Client: The target is a bacterial HPt domain-containing protein: MEAINNLRSLGDEGDDTFLREIITIYLEDTPLRIADLKKSFHDGDKALFTRSAHTIKGSSANVGSSRVRSIAEQIEQRSKVEPIAGLADLIKELDQAYAEASKRLASYQV

My starting design is: NKILRKIKKYEKRFKFLFELFFGPFLDDDSPPPSSESERRYFERSAERFEKYAERLLRRFEREIEEEIERERQ

This is the structural model for those sequences.
């Protein structure tokens, strides 16, 4: 709730245009960043994998997608201390969390 | 002054947009990009930022022009 209120405060009173633009950017961008995460997982590219998770964590905080943020943080932290091949289940959880978040955030686009 | 207020509001919006795309690269927890794949990832993020910043800039310009015209009335 705090993140959405912060976004709303950047707009004019009663005008959610900027809030909607940021939500739209998040919904367009995050699937691409998850795709980058999955590609780096497949390629064994640990540096890009950790970077992708970090980016997803940050953008999700900005729009209040708390479960996506929490899972992305777990992926990032574990990727620093263990082989990324073991993180497939967390990636599946991230997909599910994003699907839930996107449905909730879609209500701000109307 | 209505124009000054609008300029300050858009300044905050541009700052937020910049942080959205580049904050993850500039925070204390993030090493700088060092691999080719990371550099390309940064470049793609910059291209997306440019697209959205241009849209925000065009909206800003329209709103400033409209406010100037209203003040001439």
């Amino acid at each position: 709730m705090e993140a959405i209120n912060n976004l709303r405060s950047l707009g004019d009173e009663g005008d959610d245009t900027f809030l909607r633009e940021i939500i739209t950017i998040y919904l367009e961008d995050t699937p691409l960043r998850i795709a980058d995460l999955k590609k780096s997982f497949h390629d064994g590219d640990k540096a890009l994998f950790t970077r992708s998770a970090h980016t997803i964590k940050g953008s999700s905080a900005n729009v209040g997608s708390s479960r996506v943020r929490s899972i992305a943080e777990q992926i990032e932290q574990r990727s620093k201390v263990e082989p990324i091949a073991g993180l497939a289940d967390l990636i599946k959880e991230l997909d599910q969390a994003y699907a839930e978040a996107s449905k909730r955030l879609a209500s701000y686009q109307v | 002054n209505k124009i000054l207020r609008k300029i300050k509001k858009y300044e905050k919006r541009f700052k937020f947009l910049f942080e959205l795309f580049f904050g993850p690269f500039l925070d204390d927890d993030s090493p700088p990009p060092s691999s080719e794949s990371e550099r390309r990832y940064f470049e793609r993020s910059a291209e997306r930022f440019e697209k959205y910043a241009e849209r925000l800039l065009r909206r800003f310009e329209r709103e400033i022009e409209e406010e100037i015209e209203r003040e001439r009335q």

How does it sit?

Consultant: It uses two helices and a connecting loop. On the first helix, F16, L20 and F21 cover a hydrophobic patch around target F18, I22 and I25. The loop passes target R51 and H54, and the second helix sets Y41 among target R33, D36, L48, R51 and T55. Structures and binding changes alike are computed, not measured, and reflect how a prediction model rates each variant's interface.

Client: Round one tries F25I and Y41R. F25 rests against target R51, and Y41 hydrogen-bonds to target R33 and T55.

Consultant: The modelled interaction gets weaker. I25 on the binder has no lasting contact. R41 pairs with target D36 but lies near target R33, so charge repulsion and lost aromatic packing may both contribute.

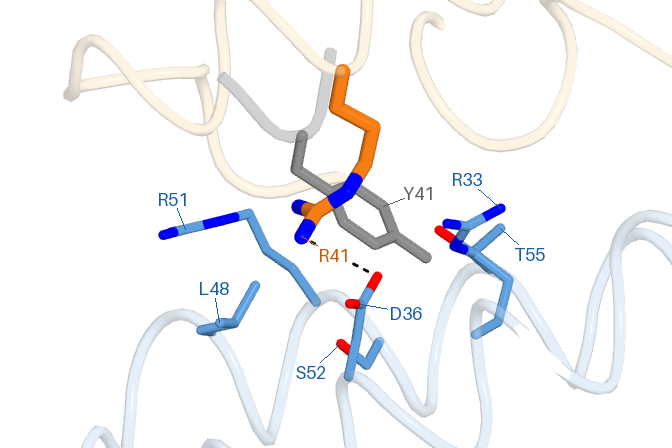
Y41R near target R33, D36 and T55, with the old side chain gray, the new one orange and target residues blue. Dashes in these pictures mark polar contacts in a single prediction; only those that persist from model to model count as bonds in the text.

Client: What about S30T, P31V and Y41H? S30 grazes target R51 and H54, P31's backbone bonds to that arginine, and Y41 fills its pocket.

Consultant: The ranking hardly moves. V31 keeps the backbone bond. H41 loses tyrosine's hydrogen bonds but retains its packing, suggesting that a ring supplies much of what matters.

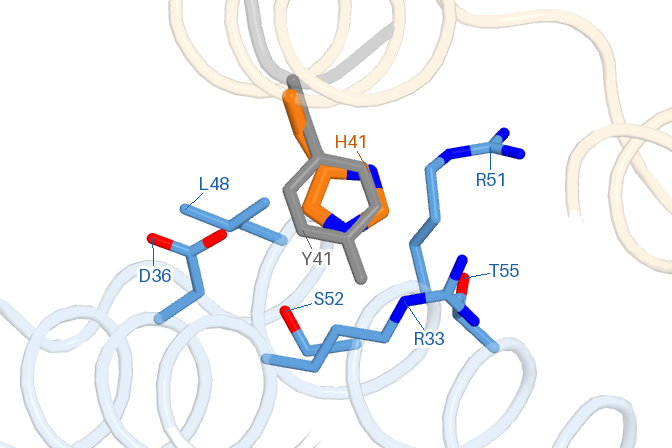
Y41H among target D36, L48, R51 and T55.

Client: Next are R13I, L20E and P31Y. Besides P31's backbone bond, R13 engages target L10, D12 and F18, and L20 touches target I22, S59 and N62.

Consultant: That is a predicted loss. I13 keeps only target F18, and Y31 drops the backbone bond. E20 finds target R33 and N62 but leaves target I22. Losing arginine's polar contacts or putting charge beside a hydrophobic patch could each be responsible.

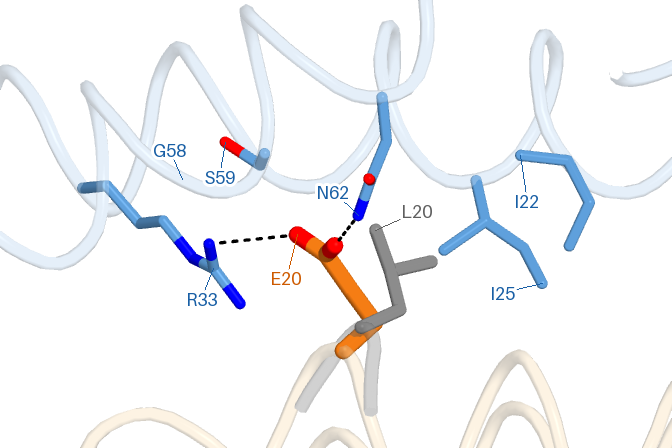
L20E near target I22, R33, S59 and N62.

Client: And S30N, P31Y and P32L, where the main contact is P31's backbone bond to target R51?

Consultant: Predicted binding is essentially unchanged. Y31 keeps the bond this time, while N30 and L32 only brush that arginine. These side chains seem to matter little.

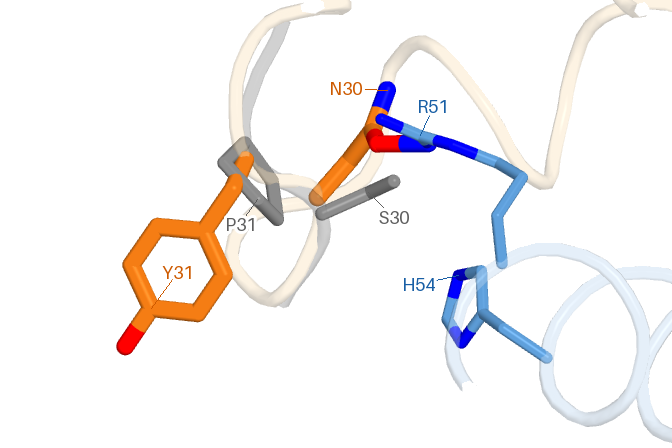
P31Y and S30N beside target R51 and H54.

Client: Now F21Y, S37I and E38N. F21 leans on target I25, S37 bonds to target D45, and E38 forms a salt bridge with target R51.

Consultant: It ranks about level. Y21 adds a hydrogen bond to target D29, I37 meets target L48, and N38 hydrogen-bonds to target R51. The new contacts may simply offset the old.

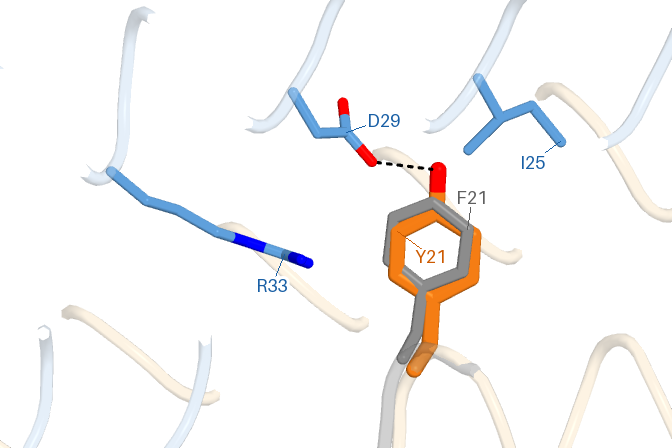
F21Y near target I25, D29 and R33.

Client: How about F25M, Y41W and L56F? The originals touch target R51, the pocket around target L48, and target F18, respectively.

Consultant: No clear predicted change results. M25 makes only glancing contacts, and F56 stays against target F18. W41 preserves the packing and bonds to target D36, so the pocket apparently accepts a larger ring.

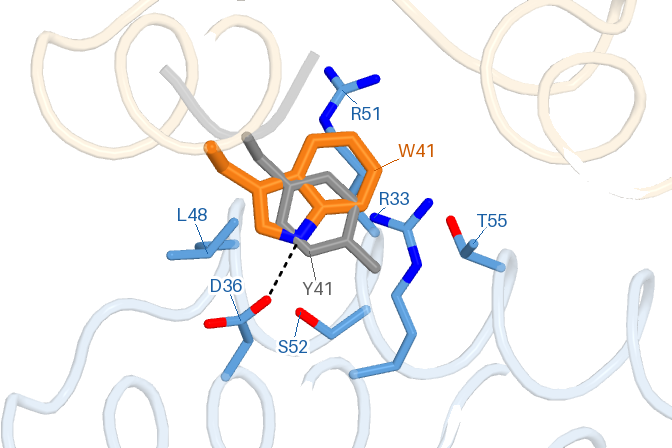
Y41W among target D36, L48, R51 and T55.

Client: Then F25N and R44D, replacing a ring against target R51 and a salt bridge to target D36?

Consultant: This variant ranks worse. Neither new residue holds a contact. Turning a positive charge negative near target D36 is a plausible cause, though F25N may share the cost.

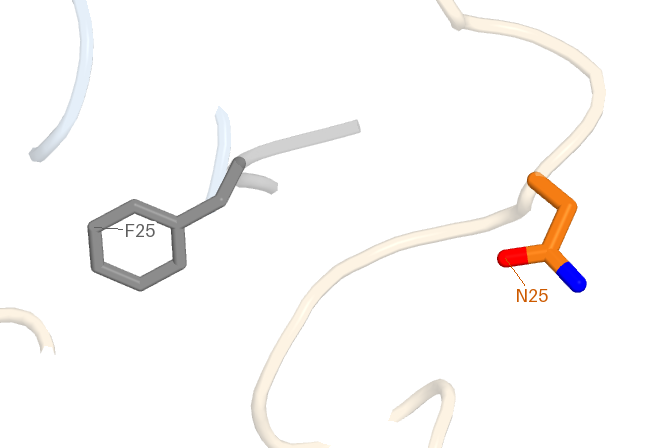
F25N, with the old binder laid onto the new pose and no target residue near enough to draw.

Client: Take D27N, E38I and Y41R. D27 bonds to target H54, E38 pairs with target R51, and Y41 bonds to target R33 and T55.

Consultant: Together they are predicted to weaken binding. N27 keeps its bond, but I38 loses the salt bridge. R41 again sits near target R33 and pairs with target D36, which binder R44 gives up. The two binder arginines may be competing.

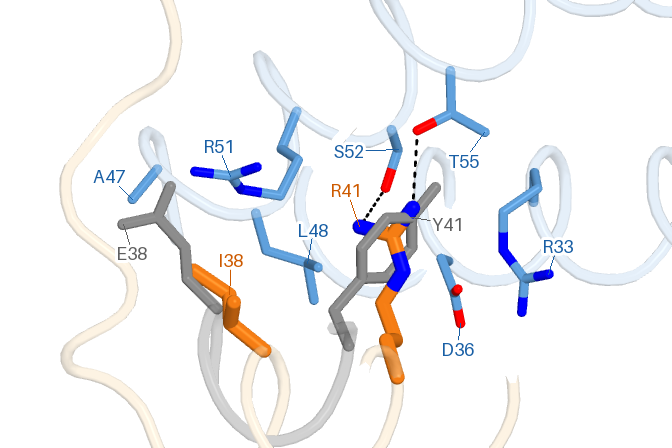
Y41R and E38I near target R33, D36, L48 and R51.

Client: What of F16V and A46V? F16 contacts target L7, L10, F18, I22 and N62, while A46 has no regular partner.

Consultant: The modelled interaction gets stronger, and this becomes the working design. V16 keeps all those neighbours except target L10. Binder E19 now bonds to target N62, and L20 reaches target I25. A smaller side chain may let the helix settle differently, although V46 could help indirectly, without touching the target.

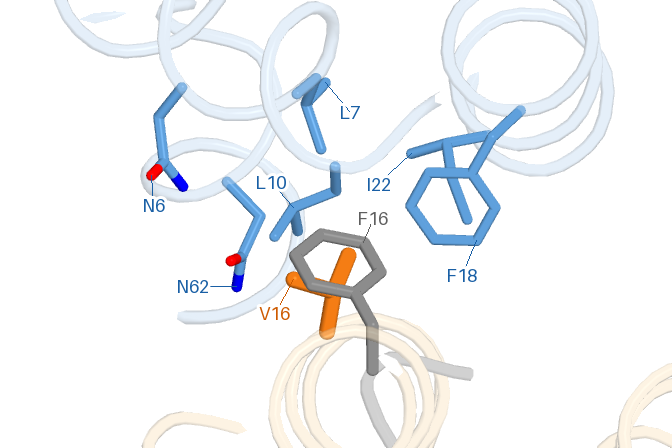
F16V among target L7, L10, F18, I22 and N62.

Client: On that design, try R13M, P32Q and Y41D. R13 bonds to target L10's backbone, P32 skims target R51, and Y41 occupies its pocket.

Consultant: The predicted loss is large. M13 retains packing but loses the hydrogen bond, and Q32 makes no lasting contact. D41 gives up the ring's contacts and puts negative charge beside target D36. Both the missing bond and the repulsion are likely contributors.

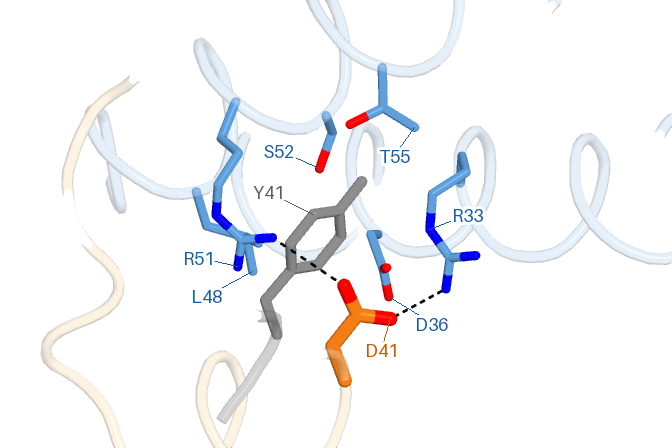
Y41D near target R33, D36, L48 and R51.

Client: Now S35T, Y52H and L56W. In the working design Y52 touches target I25, while S35 and L56 have no consistent partners.

Consultant: This is predicted to bind more tightly, and all three substitutions carry forward. W56 lies against target F18, E21 and I22 and hydrogen-bonds to that glutamate, which also gains a salt bridge from binder R55. H52 keeps target I25, and T35 grazes target A47. Tryptophan's broad ring and NH donor seem the likeliest explanation, though its effect is not isolated.

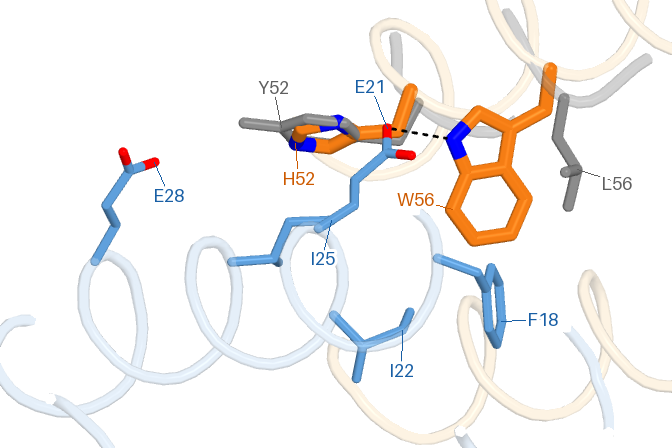
L56W and Y52H near target F18, E21, I22 and I25.

Client: And L20V with P32I? L20 spans target I22, I25 and S59, and P32 brushes target R51.

Consultant: It ranks much the same. V20 reaches only target S59, but binder V16 regains contact with target F18, perhaps compensating. I32 stays peripheral.

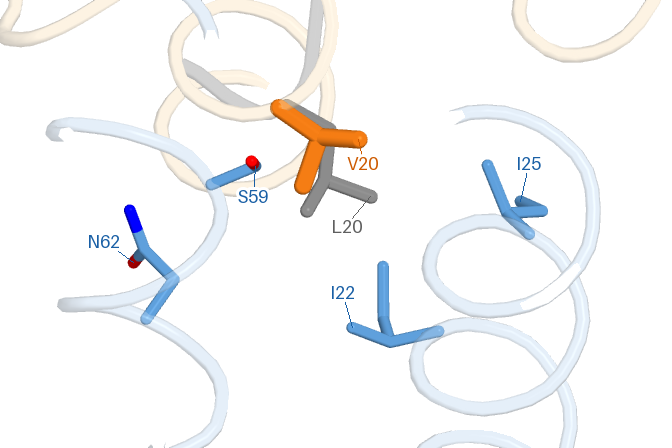
L20V near target I22, I25 and S59.

Client: What about K12D and F21R? K12 touches target L10. F21 lies against target I25 and D29, its backbone bonding to target R33.

Consultant: Binding is predicted to be far weaker. Binder D12 still touches target L10. R21 pairs with target D29 but loses target I25, as does binder L20. A salt bridge probably cannot replace that hydrophobic cover, though K12D's charge reversal may also hurt.

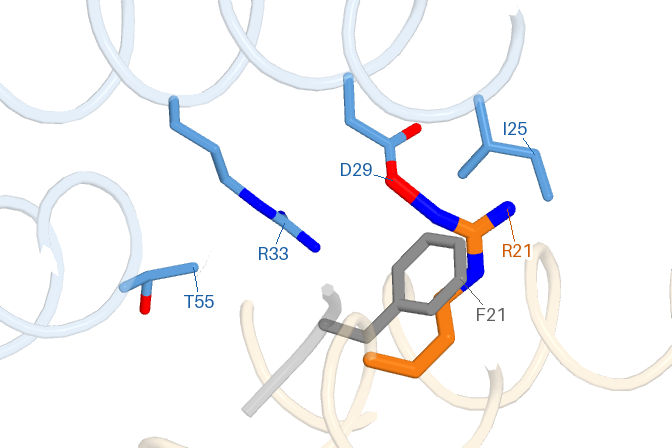
F21R near target I25, D29 and R33.

Client: Consider R13M with S30A. R13 bonds to target L10's backbone and touches target L10 and F18, while S30 skims target R51 and H54.

Consultant: It ranks far worse, and the binder shifts position. M13 keeps the packing without the bond, A30 holds no contact, and binder K9 loses its bond to target G11. Since position 30 tolerated other substitutions, I infer that R13 anchors this end.

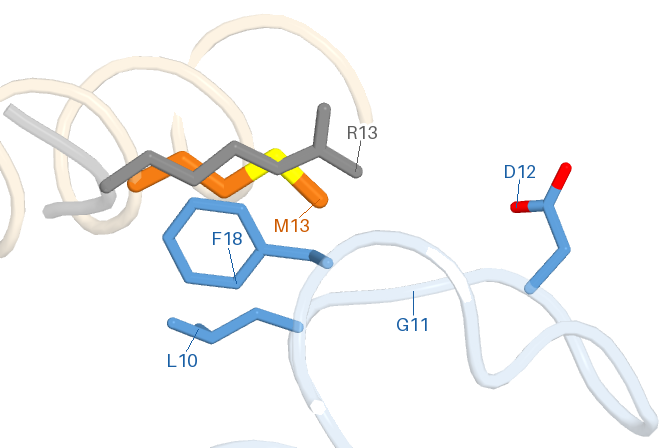
R13M near target L10, G11, D12 and F18.

Client: Then E19R, P24G and R55K? E19 bonds to target N62, P24 rests against target H54, K57 and G58, and R55 pairs with target E21.

Consultant: The modelled interaction holds steady. R19 only brushes target N62, while K55 preserves the salt bridge. Binder G23 and G24 make backbone bonds to target H54 and R51, possibly making up for proline's packing.

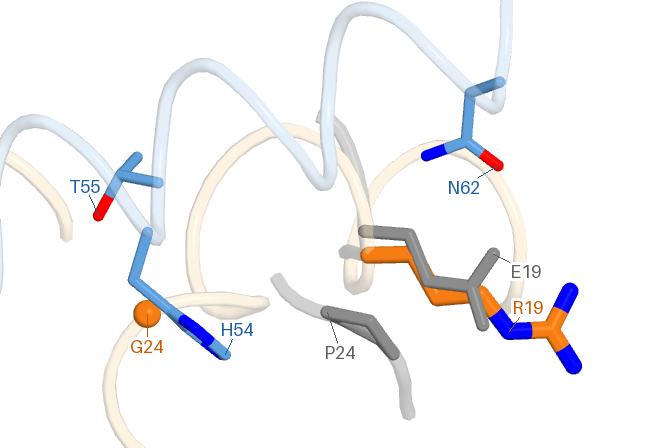
P24G and E19R near target H54, T55 and N62, with the old binder laid onto the new pose.

Client: And K9R with E38S? K9 touches target L10 and bonds to target G11's backbone, and E38 pairs with target R51.

Consultant: There is no appreciable predicted gain or loss. R9 keeps both contacts and adds a salt bridge to target D12, while S38 loses its own. The two may cancel, or both bridges may contribute little.

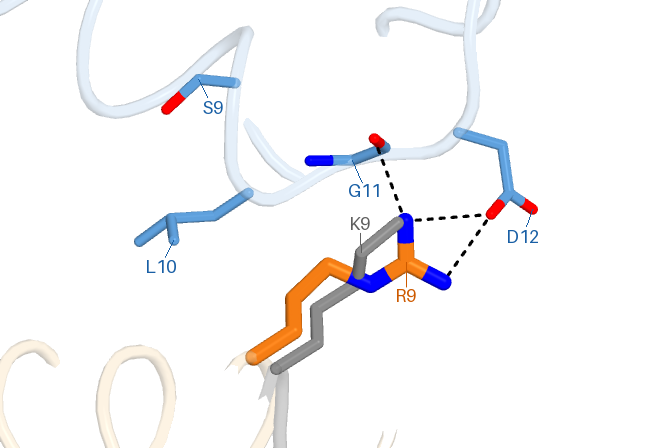
K9R near target L10, G11 and D12.

Client: Which design comes out best?

Consultant: The one carrying F16V, S35T, A46V, Y52H and L56W. It ranks better than the start, with a confidently predicted interface: NKILRKIKKYEKRFKVLFELFFGPFLDDDSPPPSTESERRYFERSVERFEKHAERWLRRFEREIEEEIERERQ

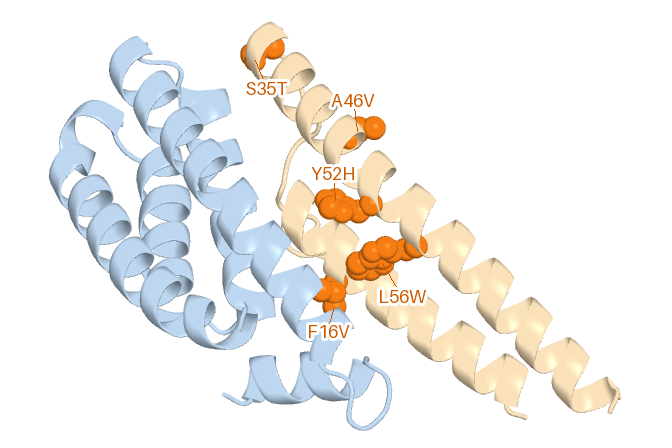
The final complex, with the target pale blue, the binder pale orange and side chains differing from the start as orange spheres.

Client: So what does this target want?

Consultant: The predictions favor hydrophobic cover around target F18, I22 and I25: valine at binder position 16, an aliphatic residue at 20, an aromatic at 21 and tryptophan at 56. They favor arginine at 13 to bond with target L10's backbone, a ring at 41, and positive charges at 44 and 55 facing target D36 and E21. Loop positions 30 to 32 are fairly permissive. Avoid charged residues at 20, 21 and 41, hydrophobic replacements for R13, and an acid at 44. Because the substitutions came in groups, each of these preferences remains an inference.